The target is a polyketide cyclase / dehydrase and lipid transport protein from Actinomycetes, or possibly one domain of it: MPSAEKTVQIGRTPEVVFAFLARGENDARWRPNVLDVARVSGEGVGARYKQGLKGPGGSRIPADYEVTGFEPGRRLAFQATGSVVRTQGEYTLTPADGGGTRLTLKLAWQPSGLSRFLGPVVGKTFEEEIAALDALRDLLESEA

The starting design is a 74-residue minibinder: YAEEVRREAERFIEAAERAAGSGKVSEDQRRAILSLRRMAQNILDAVDLENPEEVEELRQALLILMYPLEKVLQ

Structure prediction before any mutation:
Amino acid sequence: MPSAEKTVQIGRTPEVVFAFLARGENDARWRPNVLDVARVSGEGVGARYKQGLKGPGGSRIPADYEVTGFEPGRRLAFQATGSVVRTQGEYTLTPADGGGTRLTLKLAWQPSGLSRFLGPVVGKTFEEEIAALDALRDLLESEA
Amino acid sequence: YAEEVRREAERFIEAAERAAGSGKVSEDQRRAILSLRRMAQNILDAVDLENPEEVEELRQALLILMYPLEKVLQ
């Protein structure tokens, strides 16, 4: 079962880091594969987003998701909806020395139906997504 | 609709085969291309073309596979 995990230390408070991540539209600012993203309903747990990822020939790959965990300053979780690749994700935040944040992103995928054959591609996508945490750190630290 | 999606899968597989056999790619690129081809073939072999939900899954899987193929071939 494909999964990936990465931890980064960000020189901003957990409250600031969480507030940034909790606005899913911000993902377009640091995730290179996001084509578009918008919240379409709800707040907190149950909030739904329409998201498109960059695809072949400039096409849009639907990657809509729903927030499944929302603990300000501590945890943000989400699950893909309406996609052949049903990804689950979780950010956890803990205070770090010096007033910063230790942020961990965990990604996992539940293979089902025909998607069970896509593991190698899903695994590479996960590596790209967790690698993007470095860009998130740089972005948030530059805004300080 | 199902027949159109099946043909798209076959075109993907043929394009991957042509690229892997072209001599224009590194051995690492060739292996990556053939892995993408195998994934597409496995999905095509497993799909129930009379099931509209599975046909849509095949179509979406092809989009997912085409992006890395384009990147390898750039």

The binder's helices 2 and 3 lie against a greasy target helix carrying Leu114, Phe117, Leu118, Pro120 and Val121. Helix 3 also reaches the target's Val84 loop and the stretch around Pro56. Every structure and binding outcome here comes from prediction, and none has been measured.

## I43V in helix 2

The binder's Ile43 rests against target Leu114, Phe117 and Leu118. Is I43V likely to make the binder stickier toward the target?

Yes, likely stickier, and this mutant becomes the best design so far. Valine keeps Leu114 and Phe117 but lets go of Leu118, while binder Leu63 picks up target Pro56. Trimming one carbon may let the helices settle more comfortably.

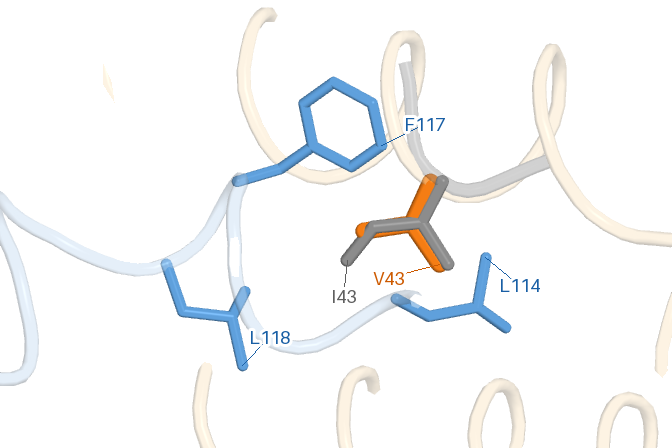
I43V beside target Leu114, Phe117 and Leu118, with the old side chain gray, the new one orange and target residues blue. Only one of the repeated predictions is pictured each time, with dashes for its possible hydrogen bonds; some don't hold up in repeat predictions, and the text doesn't count them.

## E54A in helix 3

The binder's Glu54 only grazes target Leu114. Does E54A leave predicted binding unchanged?

No, it goes down. Alanine grazes Leu114 too, so the contacts do not explain the loss. Glutamate's charge may be useful in a way that direct contacts miss.

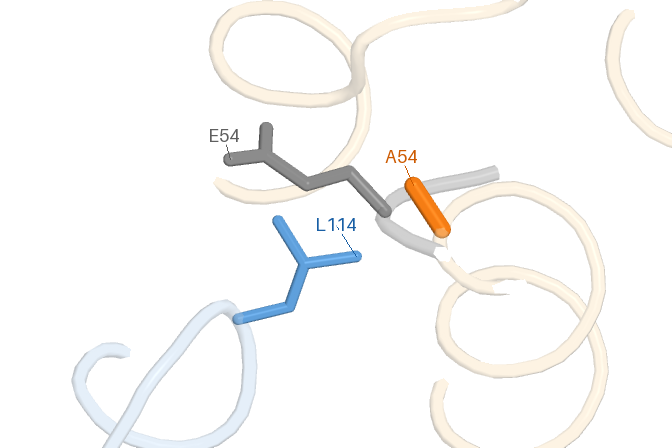
E54A near target Leu114.

## M39L in helix 2

The binder's Met39 lies across target Leu118, Pro120 and Val121. Does M39L make this a weaker binder in the prediction?

Yes, far weaker. The mutant cannot be placed reliably on the target, so its contacts are unknown. Leucine is also hydrophobic, but its forked end may fit poorly where a slender, flexible methionine can bend into place.

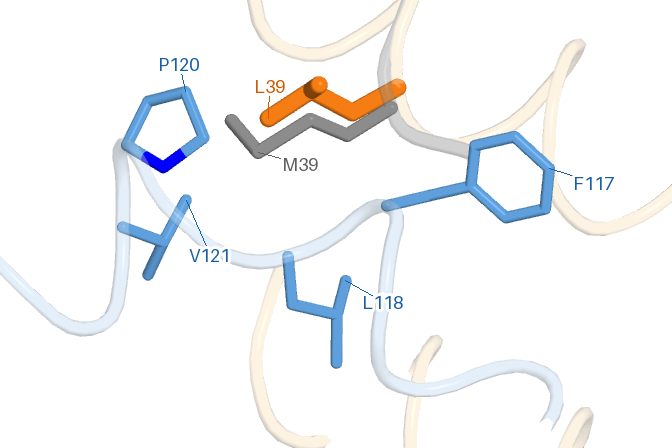
M39L with target Phe117, Leu118, Pro120 and Val121.

## L58E in helix 3

The binder's Leu58 just brushes target Leu114. Is L58E likely to make the binder stickier?

No, likely much less sticky, and no trustworthy bound arrangement emerges. So faint a contact hardly accounts for that. Leucine may help hold the binder's own helices together, a job that suits a charged side chain poorly.

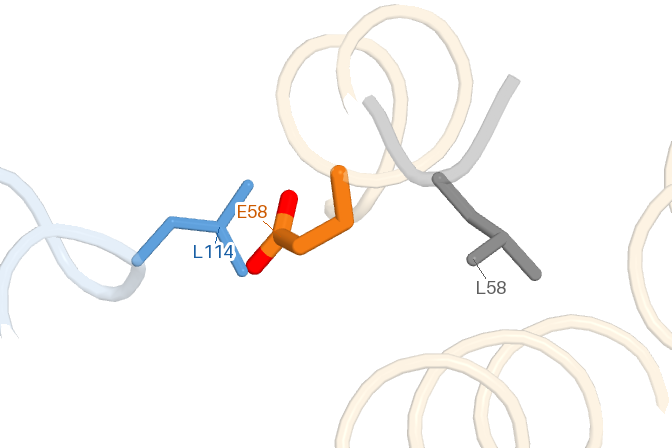
L58E near target Leu114.

## I64F in helix 3

The binder's Ile64 sits at the fringe of target Val84, Val85, Leu118 and Val121. Does I64F leave modelled binding where it is?

No, binding goes down. The ring makes firmer contact with target Val85, Val121 and Val122, but binder Leu63 loses target Pro56. Filling this space with something bulky may nudge helix 3 away from its other partners.

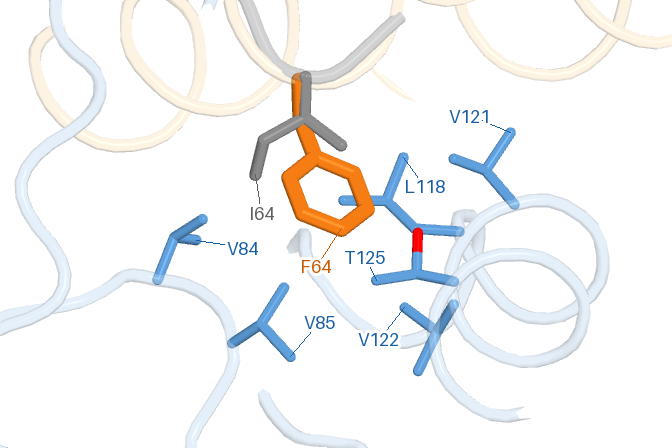
I64F among target Val84, Val85, Leu118, Val121, Val122 and Thr125.

## A46V in helix 2

The binder's Ala46 sits against the ring of target Phe117. Is A46V expected to weaken binding?

Yes, it comes out weaker. Valine still meets Phe117, and binder Met39 now does too, but binder Tyr67 loses target Lys54. Alanine may already fill the available room, and valine is also less at home in a helix.

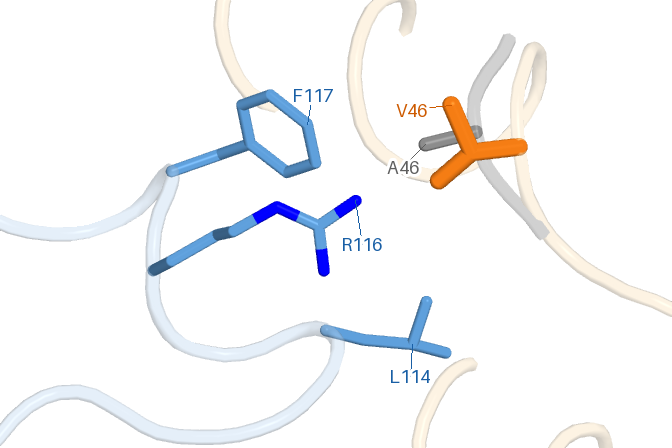
A46V beside target Leu114, Arg116 and Phe117.

## V43M in helix 2

The binder's Val43, kept from the first mutant, touches target Leu114 and Phe117. Is V43M likely to tighten the binder's hold?

No, the hold is likely looser. Methionine reaches target Leu118 as well, but other binder residues give up partners: Met39 loses Leu118, Leu63 loses Pro56 and Tyr67 loses Lys54. Both isoleucine and methionine trail valine here, which suggests that extra length crowds the interface.

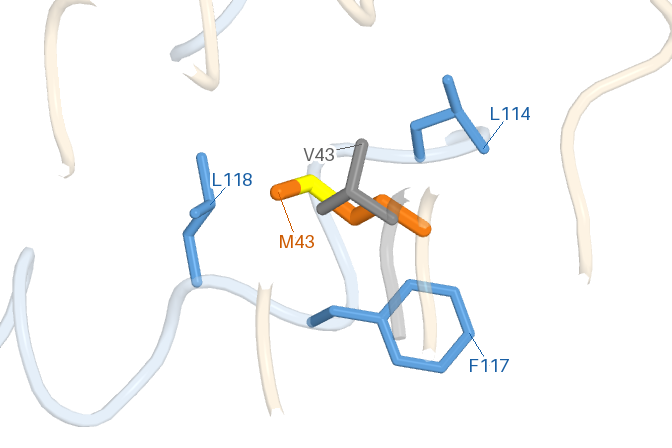
V43M beside target Leu114, Phe117 and Leu118.

## E54D in helix 3

The binder's Glu54 still has only a glancing contact with target Leu114. Does E54D leave the computed binding unchanged?

No, it drops, even though aspartate sits more snugly against Leu114. Aspartate keeps the negative charge, so charge alone cannot be the story. Since alanine also does worse, glutamate's longer reach may matter, though the contacts do not show how.

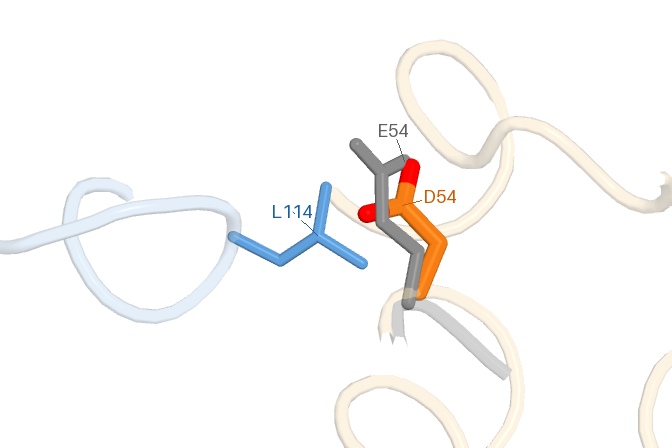
E54D near target Leu114.

## P68H in helix 3

The binder's Pro68 leans on target Val121. Does P68H make this a weaker binder in the model?

No, a stronger one, and it becomes the best design so far, with Val43 retained. Histidine keeps Val121 and hydrogen-bonds to target Thr125. Binder Tyr67 gains a hydrogen bond to target Asn33, binder Ile64 settles against target Val84, and binder Gln60 trades its hydrogen bond to the Val84 backbone for contact with target Pro62.

The new polar bonds probably help. Replacing proline also restores a backbone NH, which may steady helix 3, and this swap cannot separate the two effects.

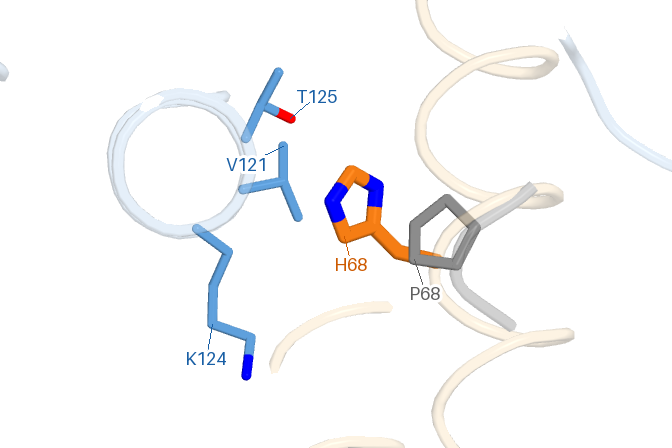
P68H beside target Val121, Lys124 and Thr125.

## M39F in helix 2

The binder's Met39 continues to span target Leu118, Pro120 and Val121. Is M39F likely to make the binder stickier?

No, likely far less sticky. Phenylalanine keeps Pro120 and Val121 but misses Leu118. Binder Leu65 also loses target Val121, and binder Gln60 loses target Pro62. The rigid ring probably fits this spot badly, as leucine's fork seems to.

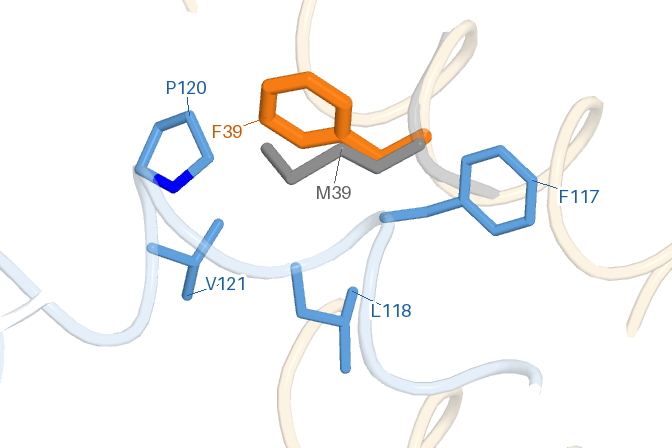
M39F with target Phe117, Leu118, Pro120 and Val121.

## I64Y in helix 3

In the best design so far, the binder's Ile64 nestles against target Ile61, Val84 and Val121. Does I64Y leave predicted binding unchanged?

No, binding goes down. Tyrosine keeps Ile61 and Val84 but exchanges Val121 for Val85. Binder Gln60 leaves target Pro62 and regains its bond to the target's Val84 backbone. With phenylalanine also falling short, aromatic bulk is a likelier culprit than the hydroxyl.

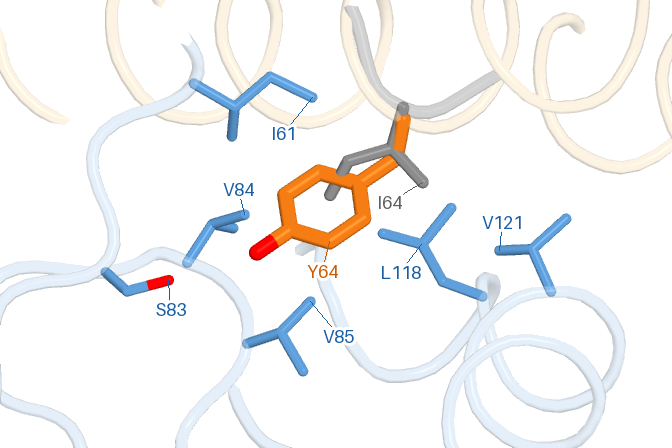
I64Y among target Ile61, Ser83, Val84, Val85, Leu118 and Val121.

## L63M in helix 3

The binder's Leu63 lies against target Pro56 and Ile61. Is L63M predicted to make this a weaker binder?

No, binding is about the same, and leucine stays. Methionine covers the same target residues, although binder Gln60 loses target Pro62 and binder Tyr67 loses its hydrogen bond to target Asn33. This patch seems to accept either shape of medium-sized hydrophobic side chain.

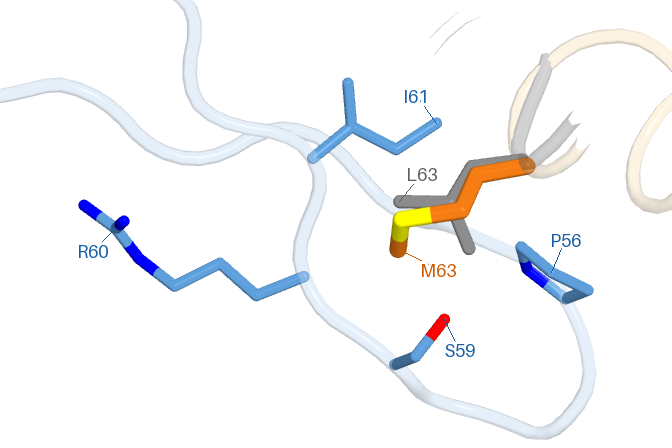
L63M beside target Pro56, Ser59, Arg60 and Ile61.

## L65K in helix 3

The binder's Leu65 presses against target Leu118 and Val121. Is L65K likely to improve the binder's grip?

No, the grip is likely much poorer, and the prediction finds no dependable way to seat the mutant. Lysine brings a charge to the greasy middle of the interface, where shedding water without gaining a partner would be costly.

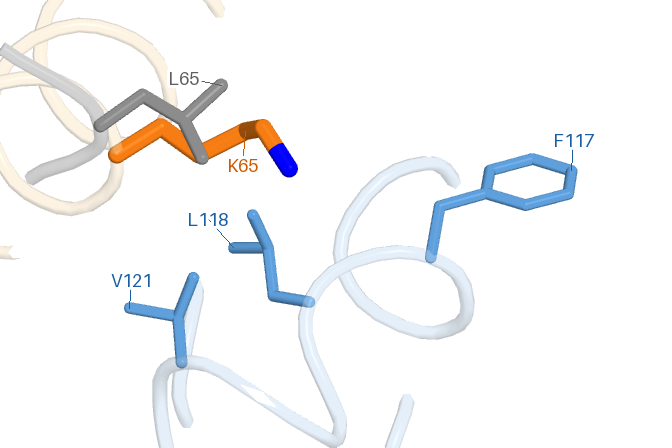
L65K with target Phe117, Leu118 and Val121.

## M39I in helix 2

The binder's Met39 touches target Leu118, Pro120 and Val121. Does M39I leave the expected binding unchanged?

Yes, roughly unchanged, so methionine stays. Isoleucine keeps Pro120 and takes up Phe117 in place of Leu118 and Val121, while binder Leu65 loses target Val121. Leucine is the same size yet fares far worse, so exact shape appears decisive. Branching close to the backbone may allow isoleucine an alternative fit.

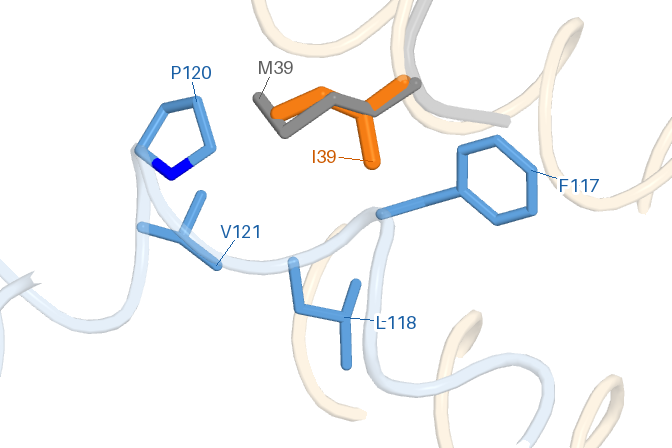
M39I with target Phe117, Leu118, Pro120 and Val121.

## E57D in helix 3

The binder's Glu57 touches target Val84 and Leu114 and hydrogen-bonds to the Leu114 backbone. Does E57D weaken modelled binding?

No, binding is essentially unchanged, and glutamate is kept. The shorter aspartate leaves Leu114, stays against Val84 and hydrogen-bonds to target Ser83, while binder Ile64 loses target Val84. One polar anchor seems to stand in for another.

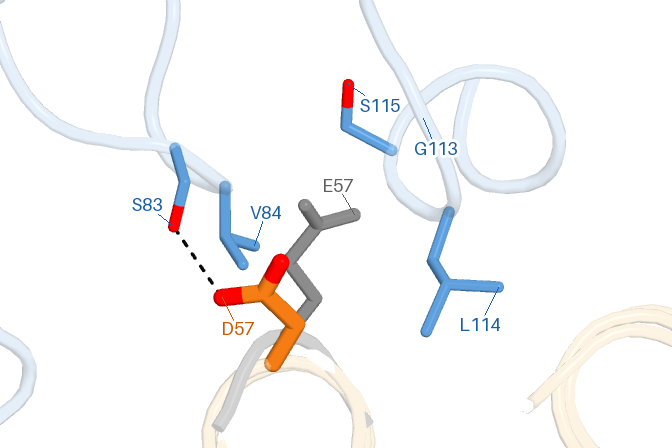
E57D among target Ser83, Val84, Gly113, Leu114 and Ser115.

## L58R in helix 3

The binder's Leu58 is again only at the edge of target Leu114. Is L58R likely to make the binder stickier?

No, likely far less sticky. Arginine meets Leu114 more fully, and binder Gln60 regains its bond to the target's Val84 backbone. However, binder Glu57 loses both its contact and its hydrogen bond with Leu114, and binder Val43 loses target Phe117. Charges of either sign do badly here, which fits the idea that leucine supports the binder's own hydrophobic packing.

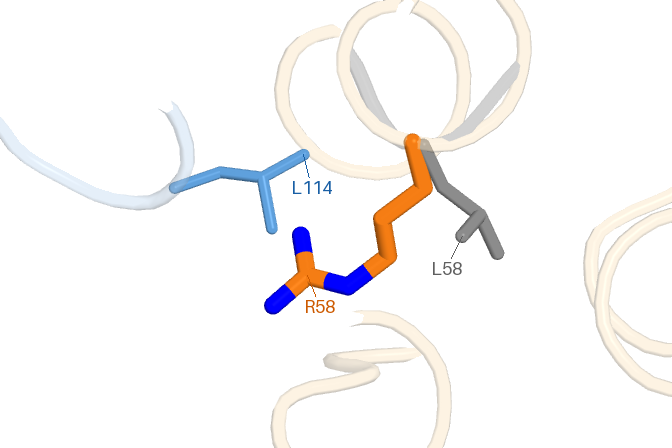
L58R near target Leu114.

## Y67R in helix 3

The binder's Tyr67 lies along target Lys54, Gly55 and Pro56 and hydrogen-bonds to target Asn33. Does Y67R leave predicted binding unchanged?

No, binding goes up, and the swap is kept. Arginine leaves the Lys54 to Pro56 stretch but still bonds to Asn33, rests against target Ile61 and forms a salt bridge with target Glu128. Binder Gln60 returns from target Pro62 to its bond with the Val84 backbone, and binder Ile64 loses target Val84. The gain probably comes from a long, positive side chain reaching an acidic partner while preserving the hydrogen bond.

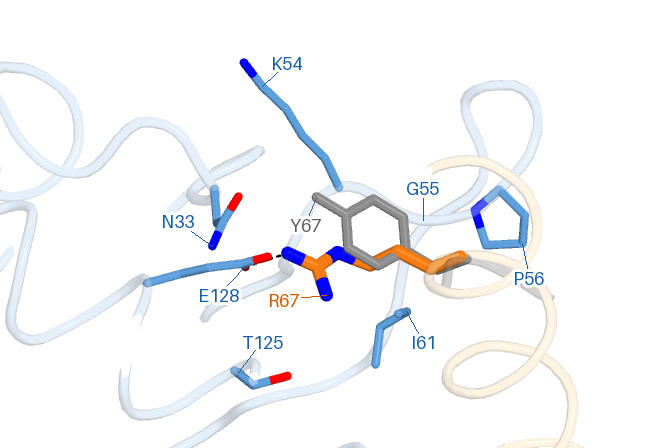
Y67R among target Asn33, Lys54, Gly55, Pro56, Ile61, Thr125 and Glu128.

## What does this target want from a binder?

The best design overall carries I43V, P68H and Y67R. It is predicted to bind far better than the starting design, with a confidently modelled interface.

Its sequence is: YAEEVRREAERFIEAAERAAGSGKVSEDQRRAILSLRRMAQNVLDAVDLENPEEVEELRQALLILMRHLEKVLQ

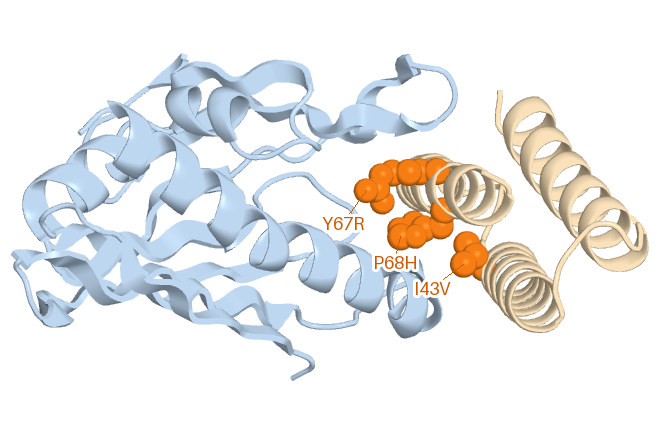
The whole final complex, with the target pale blue, the binder pale orange and the side chains that differ from the start as orange spheres.

The predictions favor closely fitted hydrophobic side chains over the target helix from Leu114 to Val121. On the binder, that means methionine or isoleucine at 39, a compact valine at 43, alanine at 46, isoleucine at 64 and leucine at 65. Leucine or methionine at 63 covers target Pro56 and Ile61. Binder Asn42, Val47, Ala61 and Met66 add further contact but are untested.

Around that core, the predictions favor polar side chains that reach a partner. Binder His68 bonds to target Thr125, and binder Arg67 engages target Asn33 and Glu128, with binder Lys71 also pairing with Glu128. Either glutamate or aspartate serves at binder position 57, while binder Gln60 and Glu70 bond to the target backbone at Val84 and Gly57. Binder Glu54 and Leu58 are worth keeping despite how little of the target they touch.

The predictions disfavor charge at binder positions 58 and 65, aromatic rings at 39 and 64, leucine at 39, added bulk at 43 and 46, and a shorter side chain at 54. A side chain that touches more of the target can still lower predicted binding, often while its neighbors lose their own contacts.